Reading a nanobody interface on an AbrB/MazE/SpoVT family protein

A leucine, set between another leucine and a glycine in a target loop, meets several nanobody side chains at once. Around it lie a glycine-rich strand and several acidic residues. The target is an AbrB/MazE/SpoVT family DNA-binding domain-containing protein from Planctomycetales, possibly just one domain of it.

Target: MKFVEMTGRSLFTIVSDDEISSADLAAAGVTDETVVRVNQHGDIEIRRPQGWDVIGGLLGNYEERIRRETGNHWA

Starting nanobody: QVQLQESGGGLVQAGGSLRLSCAASGRTSSIYAMGWFRQAPGTEREFVAAISWSSGSTYYADSVKGRFTISIDKAKNTVYLQMNSLKPEDTAVYYCAARPRFSSYSSILYWGQGTQVTVSS

Co-folded model of the target and the binder:
Amino acid sequence: MKFVEMTGRSLFTIVSDDEISSADLAAAGVTDETVVRVNQHGDIEIRRPQGWDVIGGLLGNYEERIRRETGNHWA
Amino acid sequence: QVQLQESGGGLVQAGGSLRLSCAASGRTSSIYAMGWFRQAPGTEREFVAAISWSSGSTYYADSVKGRFTISIDKAKNTVYLQMNSLKPEDTAVYYCAARPRFSSYSSILYWGQGTQVTVSS
């Protein structure tokens, strides 16, 4: 499974409100500086002391959105 | 929990058409989008198409744009993939997927069991 890492700042730009709201992300612990990652299936994971934890997900054109925002893509 | 059941796969000649169906059951009220992925032998599952449950907005991988159409029947909790102008490169197991809205308890993508589509030349 491949991943693209990013900060919460980038994630906030990528997601739409009907996918996940900023309030929902904040409740899951995402700040501008929080390290998150998105996998090829669109799962959003946050780094926790015990490992990565799935907090939400995308479906749709998320590959394009991630590439625009981060310059990265799954190889 | 959500259960997804695909149907409509099969063998078709290049240039032909198939229509896939995926019926969702269980806790479907939390689903905001449904879609399709596919996996050919020796590859990772790749995104094919998705549709937003609320807005009806559709999204397609570049490789299928203009040939595939995704649609929904909300009353039946069913998503469809109309596949036209099929190519041998479209041969794969097609998986239905459903994405729940954010919840502190469940956010994982739900998967169907897959249906085989084989396009012969």

All structures and outcomes here are computed, with each effect coming from a comparison of predicted interfaces rather than an experiment. Numbering runs sequentially along each chain, not by an antibody scheme.

At the start, binder A33, F37 and A50 surround that leucine, target L59. Binder R99 forms a salt bridge with target D43, and binder F102 rests on a patch around target I20 and I55. Each trial makes substitutions in the running best, and they carry forward only if the variant outranks it.

Problem, trial 1. Is F102L/S107D/L109V predicted to be beneficial, detrimental or neutral?

Solution. Detrimental, and the variant has no reliable modelled pose. All three positions are in CDR3. F102 covers target I20, D24, A28, I55 and G56, S107 touches target G56, and L109 grazes target H41 and D43. A smaller side chain at 102 or an added acid near this acidic surface could each be responsible.

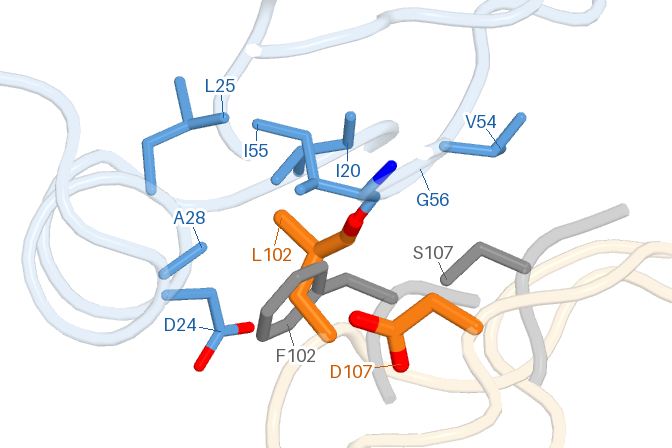
F102L and S107D near target I20, D24, I55 and G56, with old side chains gray, new ones orange and target residues blue. Dashes in these pictures mark polar contacts in a single prediction; the text goes by what most predictions agree on, which may be fewer bonds.

Problem, trial 2. Suppose only variants with better predicted binding are worth making. Does G35T/S52E qualify?

Solution. It doesn't; predicted binding falls sharply, and placement becomes uncertain. G35 in CDR1 lies just within reach of target L59, and S52 in CDR2 of target D18. Threonine may crowd the leucine, while glutamate may repel the aspartate.

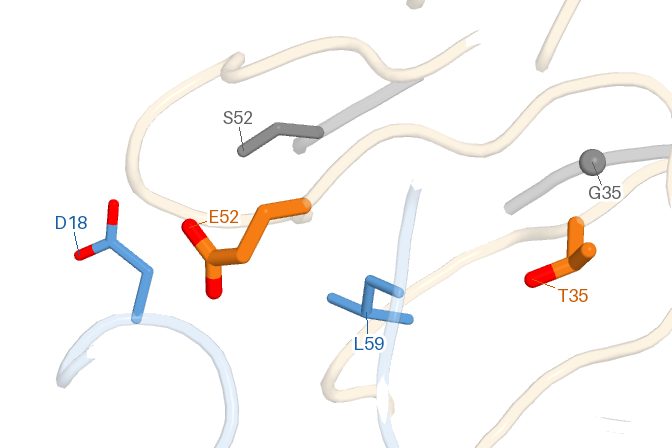
S52E and G35T with target D18 and L59.

Problem, trial 3. Does S52R/S103G/L109I make the nanobody a weaker predicted binder?

Solution. No, a stronger one, and it becomes the running best. Where serine only brushed target D18, R52 forms salt bridges with target D18 and E19, despite the like charge of target R65 nearby. CDR3 position 103 has no lasting contact either way, and I109 adds a faint touch on target L59. Charge pairing is the likeliest explanation, though it is not tested alone.

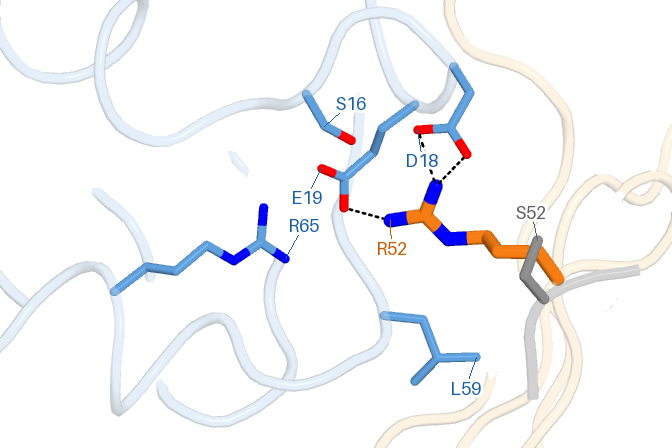
S52R with target D18, E19, L59 and R65.

Problem, trial 4. If we swap in F102L/S106Y/S107T, does the modelled hold on the target change?

Solution. Yes, it loosens. F102 covers target I20, D24, I55 and G56, whereas L102 merely skims D24. T107 adds target I55 to the serine's contact with G56, and position 106, also in CDR3, stays unengaged. Leucine seems too small to replace the ring on this largely nonpolar patch.

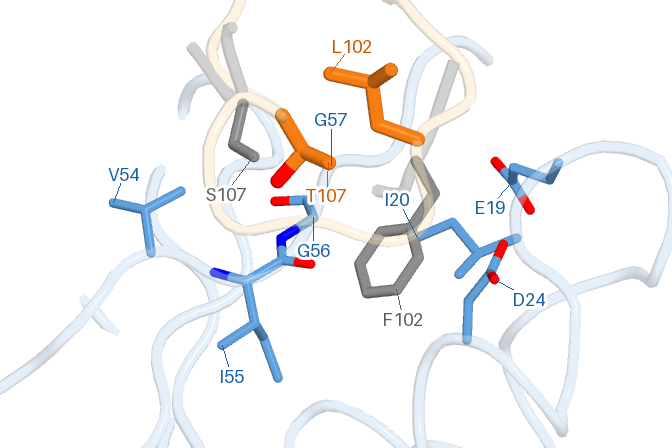
F102L and S107T with target I20, D24, I55 and G56.

Problem, trial 5. What happens to predicted binding with F102I/I109K?

Solution. It likely drops a long way, and no dependable pose emerges. Isoleucine removes the same broad ring, while lysine puts a charge where I109 lightly meets target H41, D43 and L59. Either could be costly.

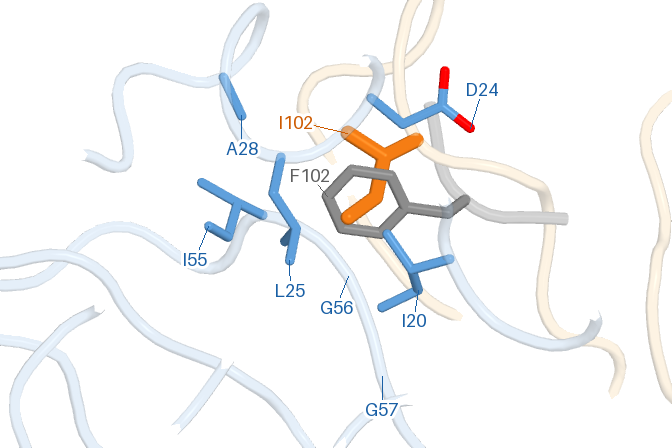
F102I with target I20, D24, I55 and G56.

Problem, trial 6. Could G35V/Y59P/R99K weaken the predicted interaction?

Solution. Yes, greatly, leaving the pose unresolved. Besides pairing with target D43, R99 in CDR3 hydrogen-bonds to the backbone of target H41, G42 and L58. Lysine keeps the charge but lacks arginine's spread of hydrogen-bond donors. Proline also removes the CDR2 tyrosine lying against target G60 and N61, and valine adds bulk near target L59, so the blame cannot be assigned.

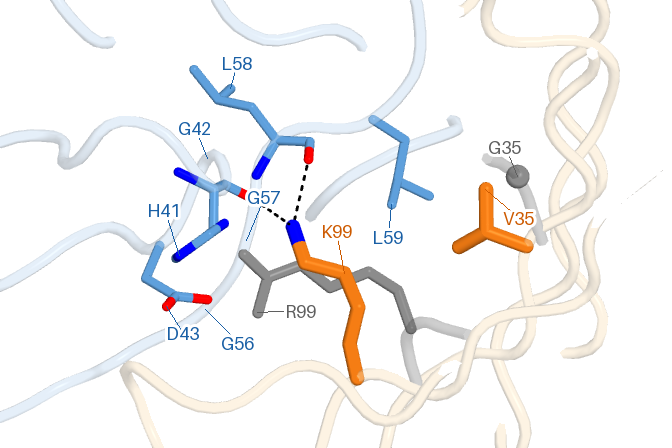
R99K and G35V with target H41, G42, D43, L58 and L59.

Problem, trial 7. Which label fits the prediction for S106Y/I108K: beneficial, detrimental or neutral?

Solution. Beneficial, and both substitutions carry forward. In the running best, neither CDR3 position holds a steady contact. K108 now lies against target D43 and V54, while Y106 stays unengaged. Binder S107 gains target V54 and I55, and the backbone of binder I109 hydrogen-bonds to target D43. The loop appears to settle more closely along the target's strands.

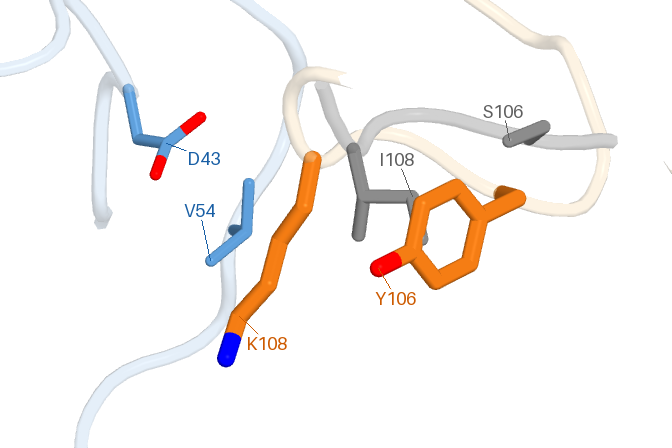
I108K and S106Y with target D43 and V54.

Problem, trial 8. Does S29F/P100A make the cut for improved predicted binding?

Solution. It does, and becomes the running best. Neither position 29 in CDR1 nor 100 in CDR3 keeps a steady hold on the target, before or after, so direct contacts don't explain the gain. Elsewhere, binder R52 gains a hydrogen bond to the target L59 backbone and binder S55 one to target D18, while binder F37, F47 and R99 each give up a contact. A change in loop shape is plausible.

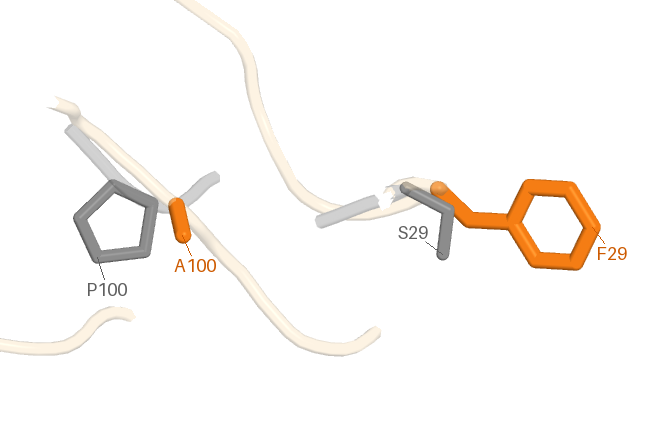
S29F and P100A, with no target residue close enough to draw.

Problem, trial 9. Is R52G/K108F expected to be a weaker binder?

Solution. Yes, much weaker, with no trustworthy placement. Glycine erases the salt bridges from R52 to target D18 and E19, along with its bond to the target L59 backbone. Phenylalanine replaces the lysine resting on target V54. Losing two positive charges probably suits this acidic site poorly.

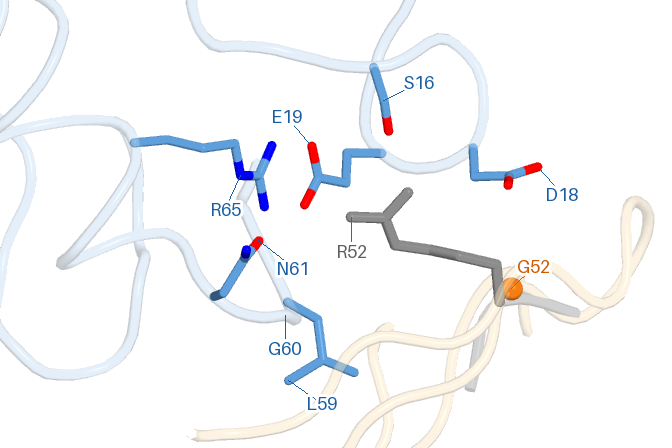
R52G with target D18, E19, L59 and R65.

Problem, trial 10. Does Y32T/Y106I hold the target any differently in the model?

Solution. Yes, far less well. Y32 in CDR1 leans on target E19 and hydrogen-bonds to the target G57 backbone; T32 does neither. In the running best, Y106 now covers target I20, D24, I55 and G56, the patch first occupied by binder F102, and hydrogen-bonds to D24. I106 keeps only I20 and G56, with a backbone bond to the latter. A new salt bridge from binder R101 to target D24 apparently cannot make up for the two tyrosines.

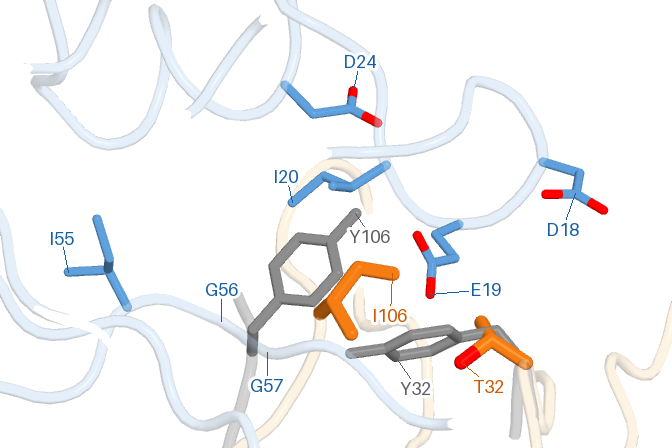
Y106I and Y32T with target E19, I20, D24, G56 and G57.

Problem, trial 11. Where does predicted binding go with A33W/R99L?

Solution. Steeply down, and the pose is uncertain. A33 in CDR1 sits against target L59, probably with little room for tryptophan. Leucine at 99 can supply neither the salt bridge to target D43 nor the arginine's bonds to the target backbone.

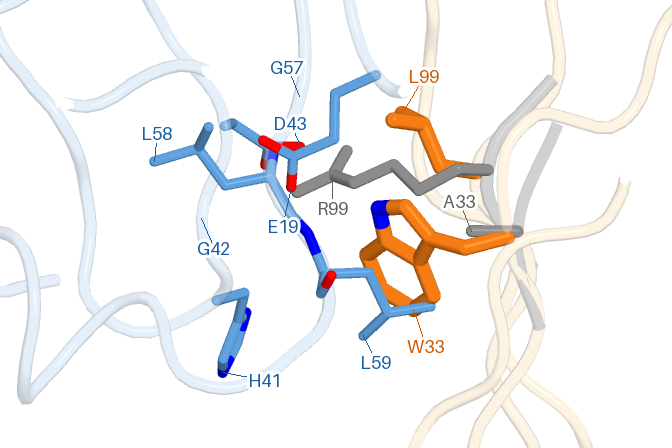
R99L and A33W, with the variant laid onto the earlier design's pose, near target H41, D43 and L59.

Problem, trial 12. Might Y32F/S107Y weaken the modelled interaction?

Solution. Yes, severely. F32 touches target D18 and E19 but, lacking a hydroxyl, loses the bond to target G57. Y107 meets target G56, where serine grazed V54, and neighboring binder Y106 loses its contact with target I20 and its bond to D24. Both the missing hydroxyl and crowding in CDR3 may contribute.

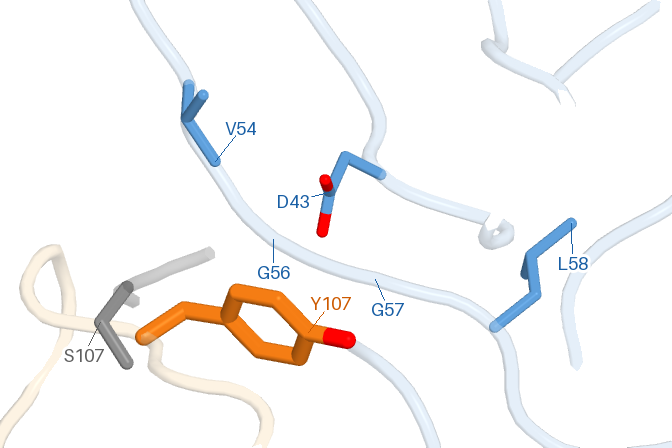
S107Y with target V54, G56 and G57.

Problem, trial 13. How should S57A/I109K be labelled in prediction: beneficial, detrimental or neutral?

Solution. Strongly detrimental, without a credible pose. S57 in CDR2 only brushes target D18. I109 bonds to target D43 through its backbone, which lysine could also do, so these contacts don't explain the drop. I109K also features in trial 5, suggesting that a charge fits badly here.

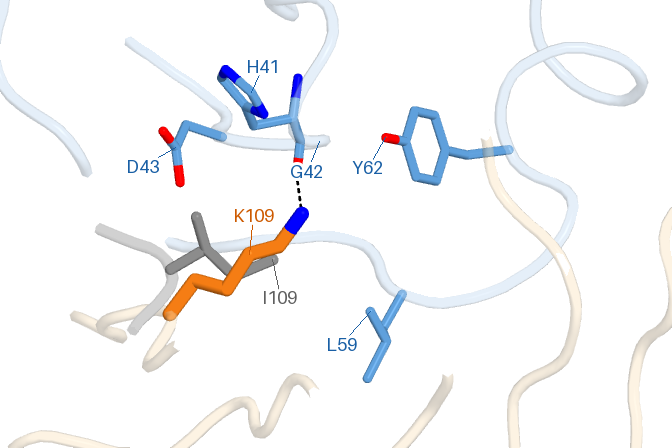
I109K with target H41, D43, L59 and Y62.

Problem, trial 14. If better predicted binding is the requirement, does A33S/Y59F/S107R meet it?

Solution. No, predicted binding falls far. S33 still meets target L59, and F59 still meets target G60 and N61. R107 trades the serine's faint contact with target V54 for a salt bridge to D24, contact with I20 and a bond to the E19 backbone. However, binder Y32 loses both target E19 and G57. The new contacts may come at the expense of established ones.

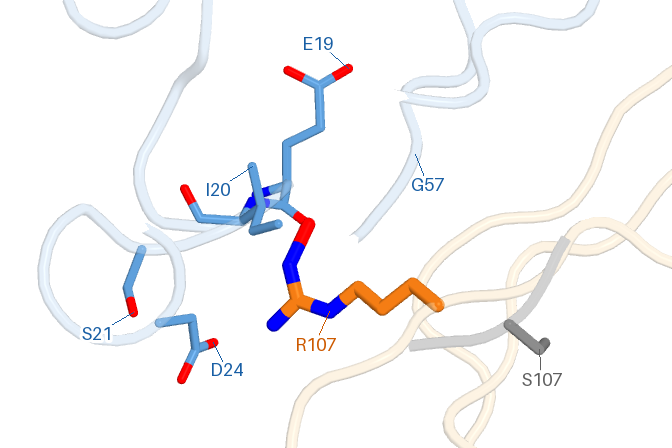
S107R, with the old binder laid onto the new pose, near target E19, I20 and D24.

Problem, trial 15. Does Y59L/S107F weaken the nanobody's predicted binding?

Solution. Yes, by a wide margin. Leucine only skims target G60 and N61, where tyrosine makes fuller contact. F107 reaches target I20 and G56 in place of V54, while binder Y32 and R52 lose their bonds to the target backbone. Bulk at 107 may displace the neighboring loops, and a flat ring probably suits target G60 better than leucine does.

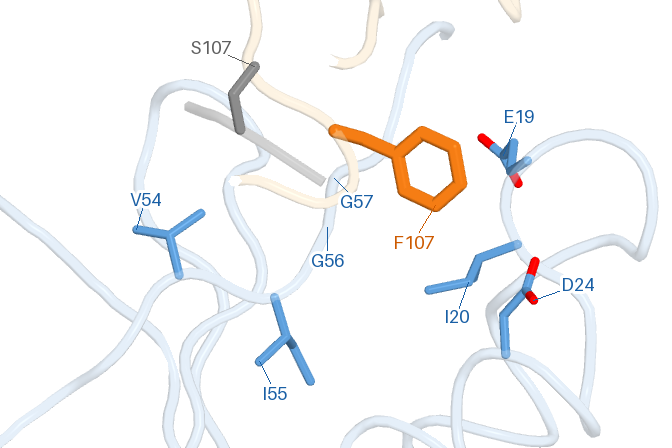
S107F with target I20, V54, G56 and G57.

Problem, trial 16. With A33L/A50D swapped in, is the computed grip any different?

Solution. Yes, it is weaker. Both alanines touch target L59, as do their replacements, and L33 adds target L58. But D50 in CDR2 brings a negative charge close to target E19. Binder S54 and S57 gain bonds to target D18, while binder R52 loses its bond to target L59, Y32 leaves target E19 for I20, and Y59 leaves target G60. Repulsion and crowding are both plausible causes.

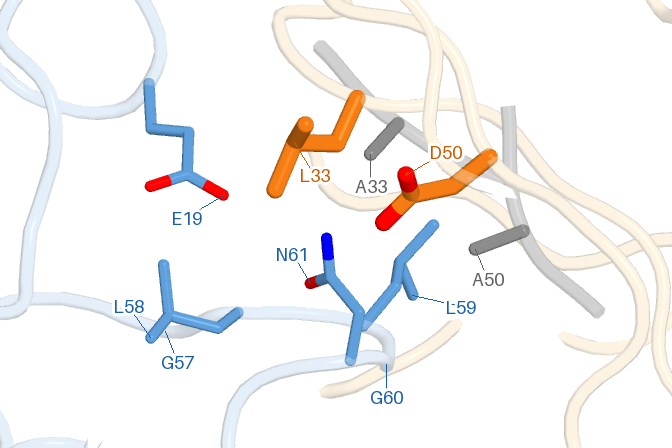
A33L and A50D with target E19, L58 and L59.

Problem, trial 17. What does S57N/S107N do to predicted binding?

Solution. It likely lowers it a great deal. N57 turns a faint contact with target D18 into a hydrogen bond, and binder R101 pairs with target D24. Yet N107 leaves target V54 and only flits past E19, I20, G56 and G57, while binder Y32 and R52 again lose their bonds to the target backbone. Those bonds seem to be worth more than the additions.

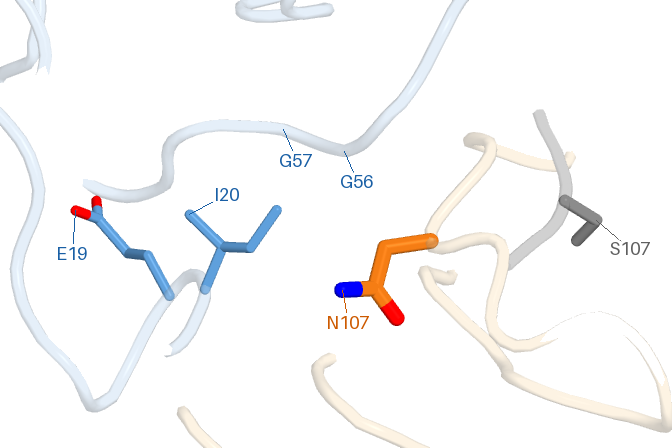
S107N, with the old binder laid onto the new pose, near target E19, I20, G56 and G57.

The best design overall comes from trial 8 and carries S29F/S52R/P100A/S103G/S106Y/I108K/L109I. It is predicted to bind far better than the starting nanobody, and its interface is modelled with confidence.

Final nanobody: QVQLQESGGGLVQAGGSLRLSCAASGRTFSIYAMGWFRQAPGTEREFVAAIRWSSGSTYYADSVKGRFTISIDKAKNTVYLQMNSLKPEDTAVYYCAARARFGSYYSKIYWGQGTQVTVSS

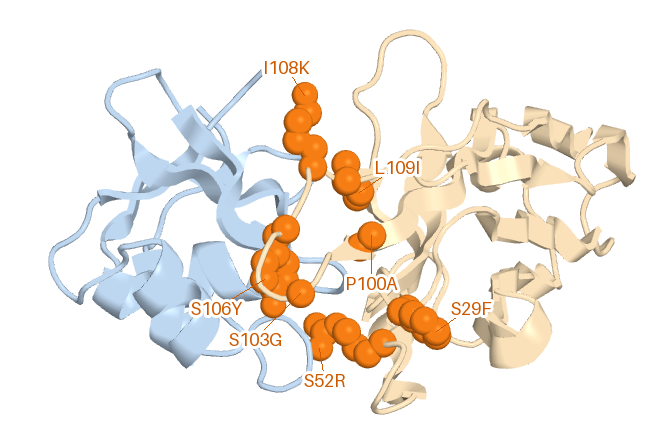
The whole final complex, with the target pale blue, the binder pale orange and the side chains that differ from the start as orange spheres.

Because every trial combines substitutions, the lessons for individual positions are inferences. The predictions favor a binder that surrounds target L59 with small residues at 33, 35 and 50, backed by the framework ring of F37. They favor arginine at 52 for target D18 and E19, and at 99 for target D43, each also bonding to the target backbone. Tyrosine suits binder position 32, where its hydroxyl reaches target G57, and 59, where it lies over target G60 and N61. The patch around target I20, D24, I55 and G56 appears to want an aromatic ring, supplied first by binder F102 and finally by Y106. Along the target's strands, the favored CDR3 has a small serine at 107, lysine at 108 and isoleucine at 109.

The predictions argue against acids facing target D18 and E19, bulk around target L59, aliphatic replacements for the contacting rings, larger residues at binder 107 and lysine at binder 109. They also give little reward for a new salt bridge or hydrogen bond when the existing bonds to the target's backbone are lost.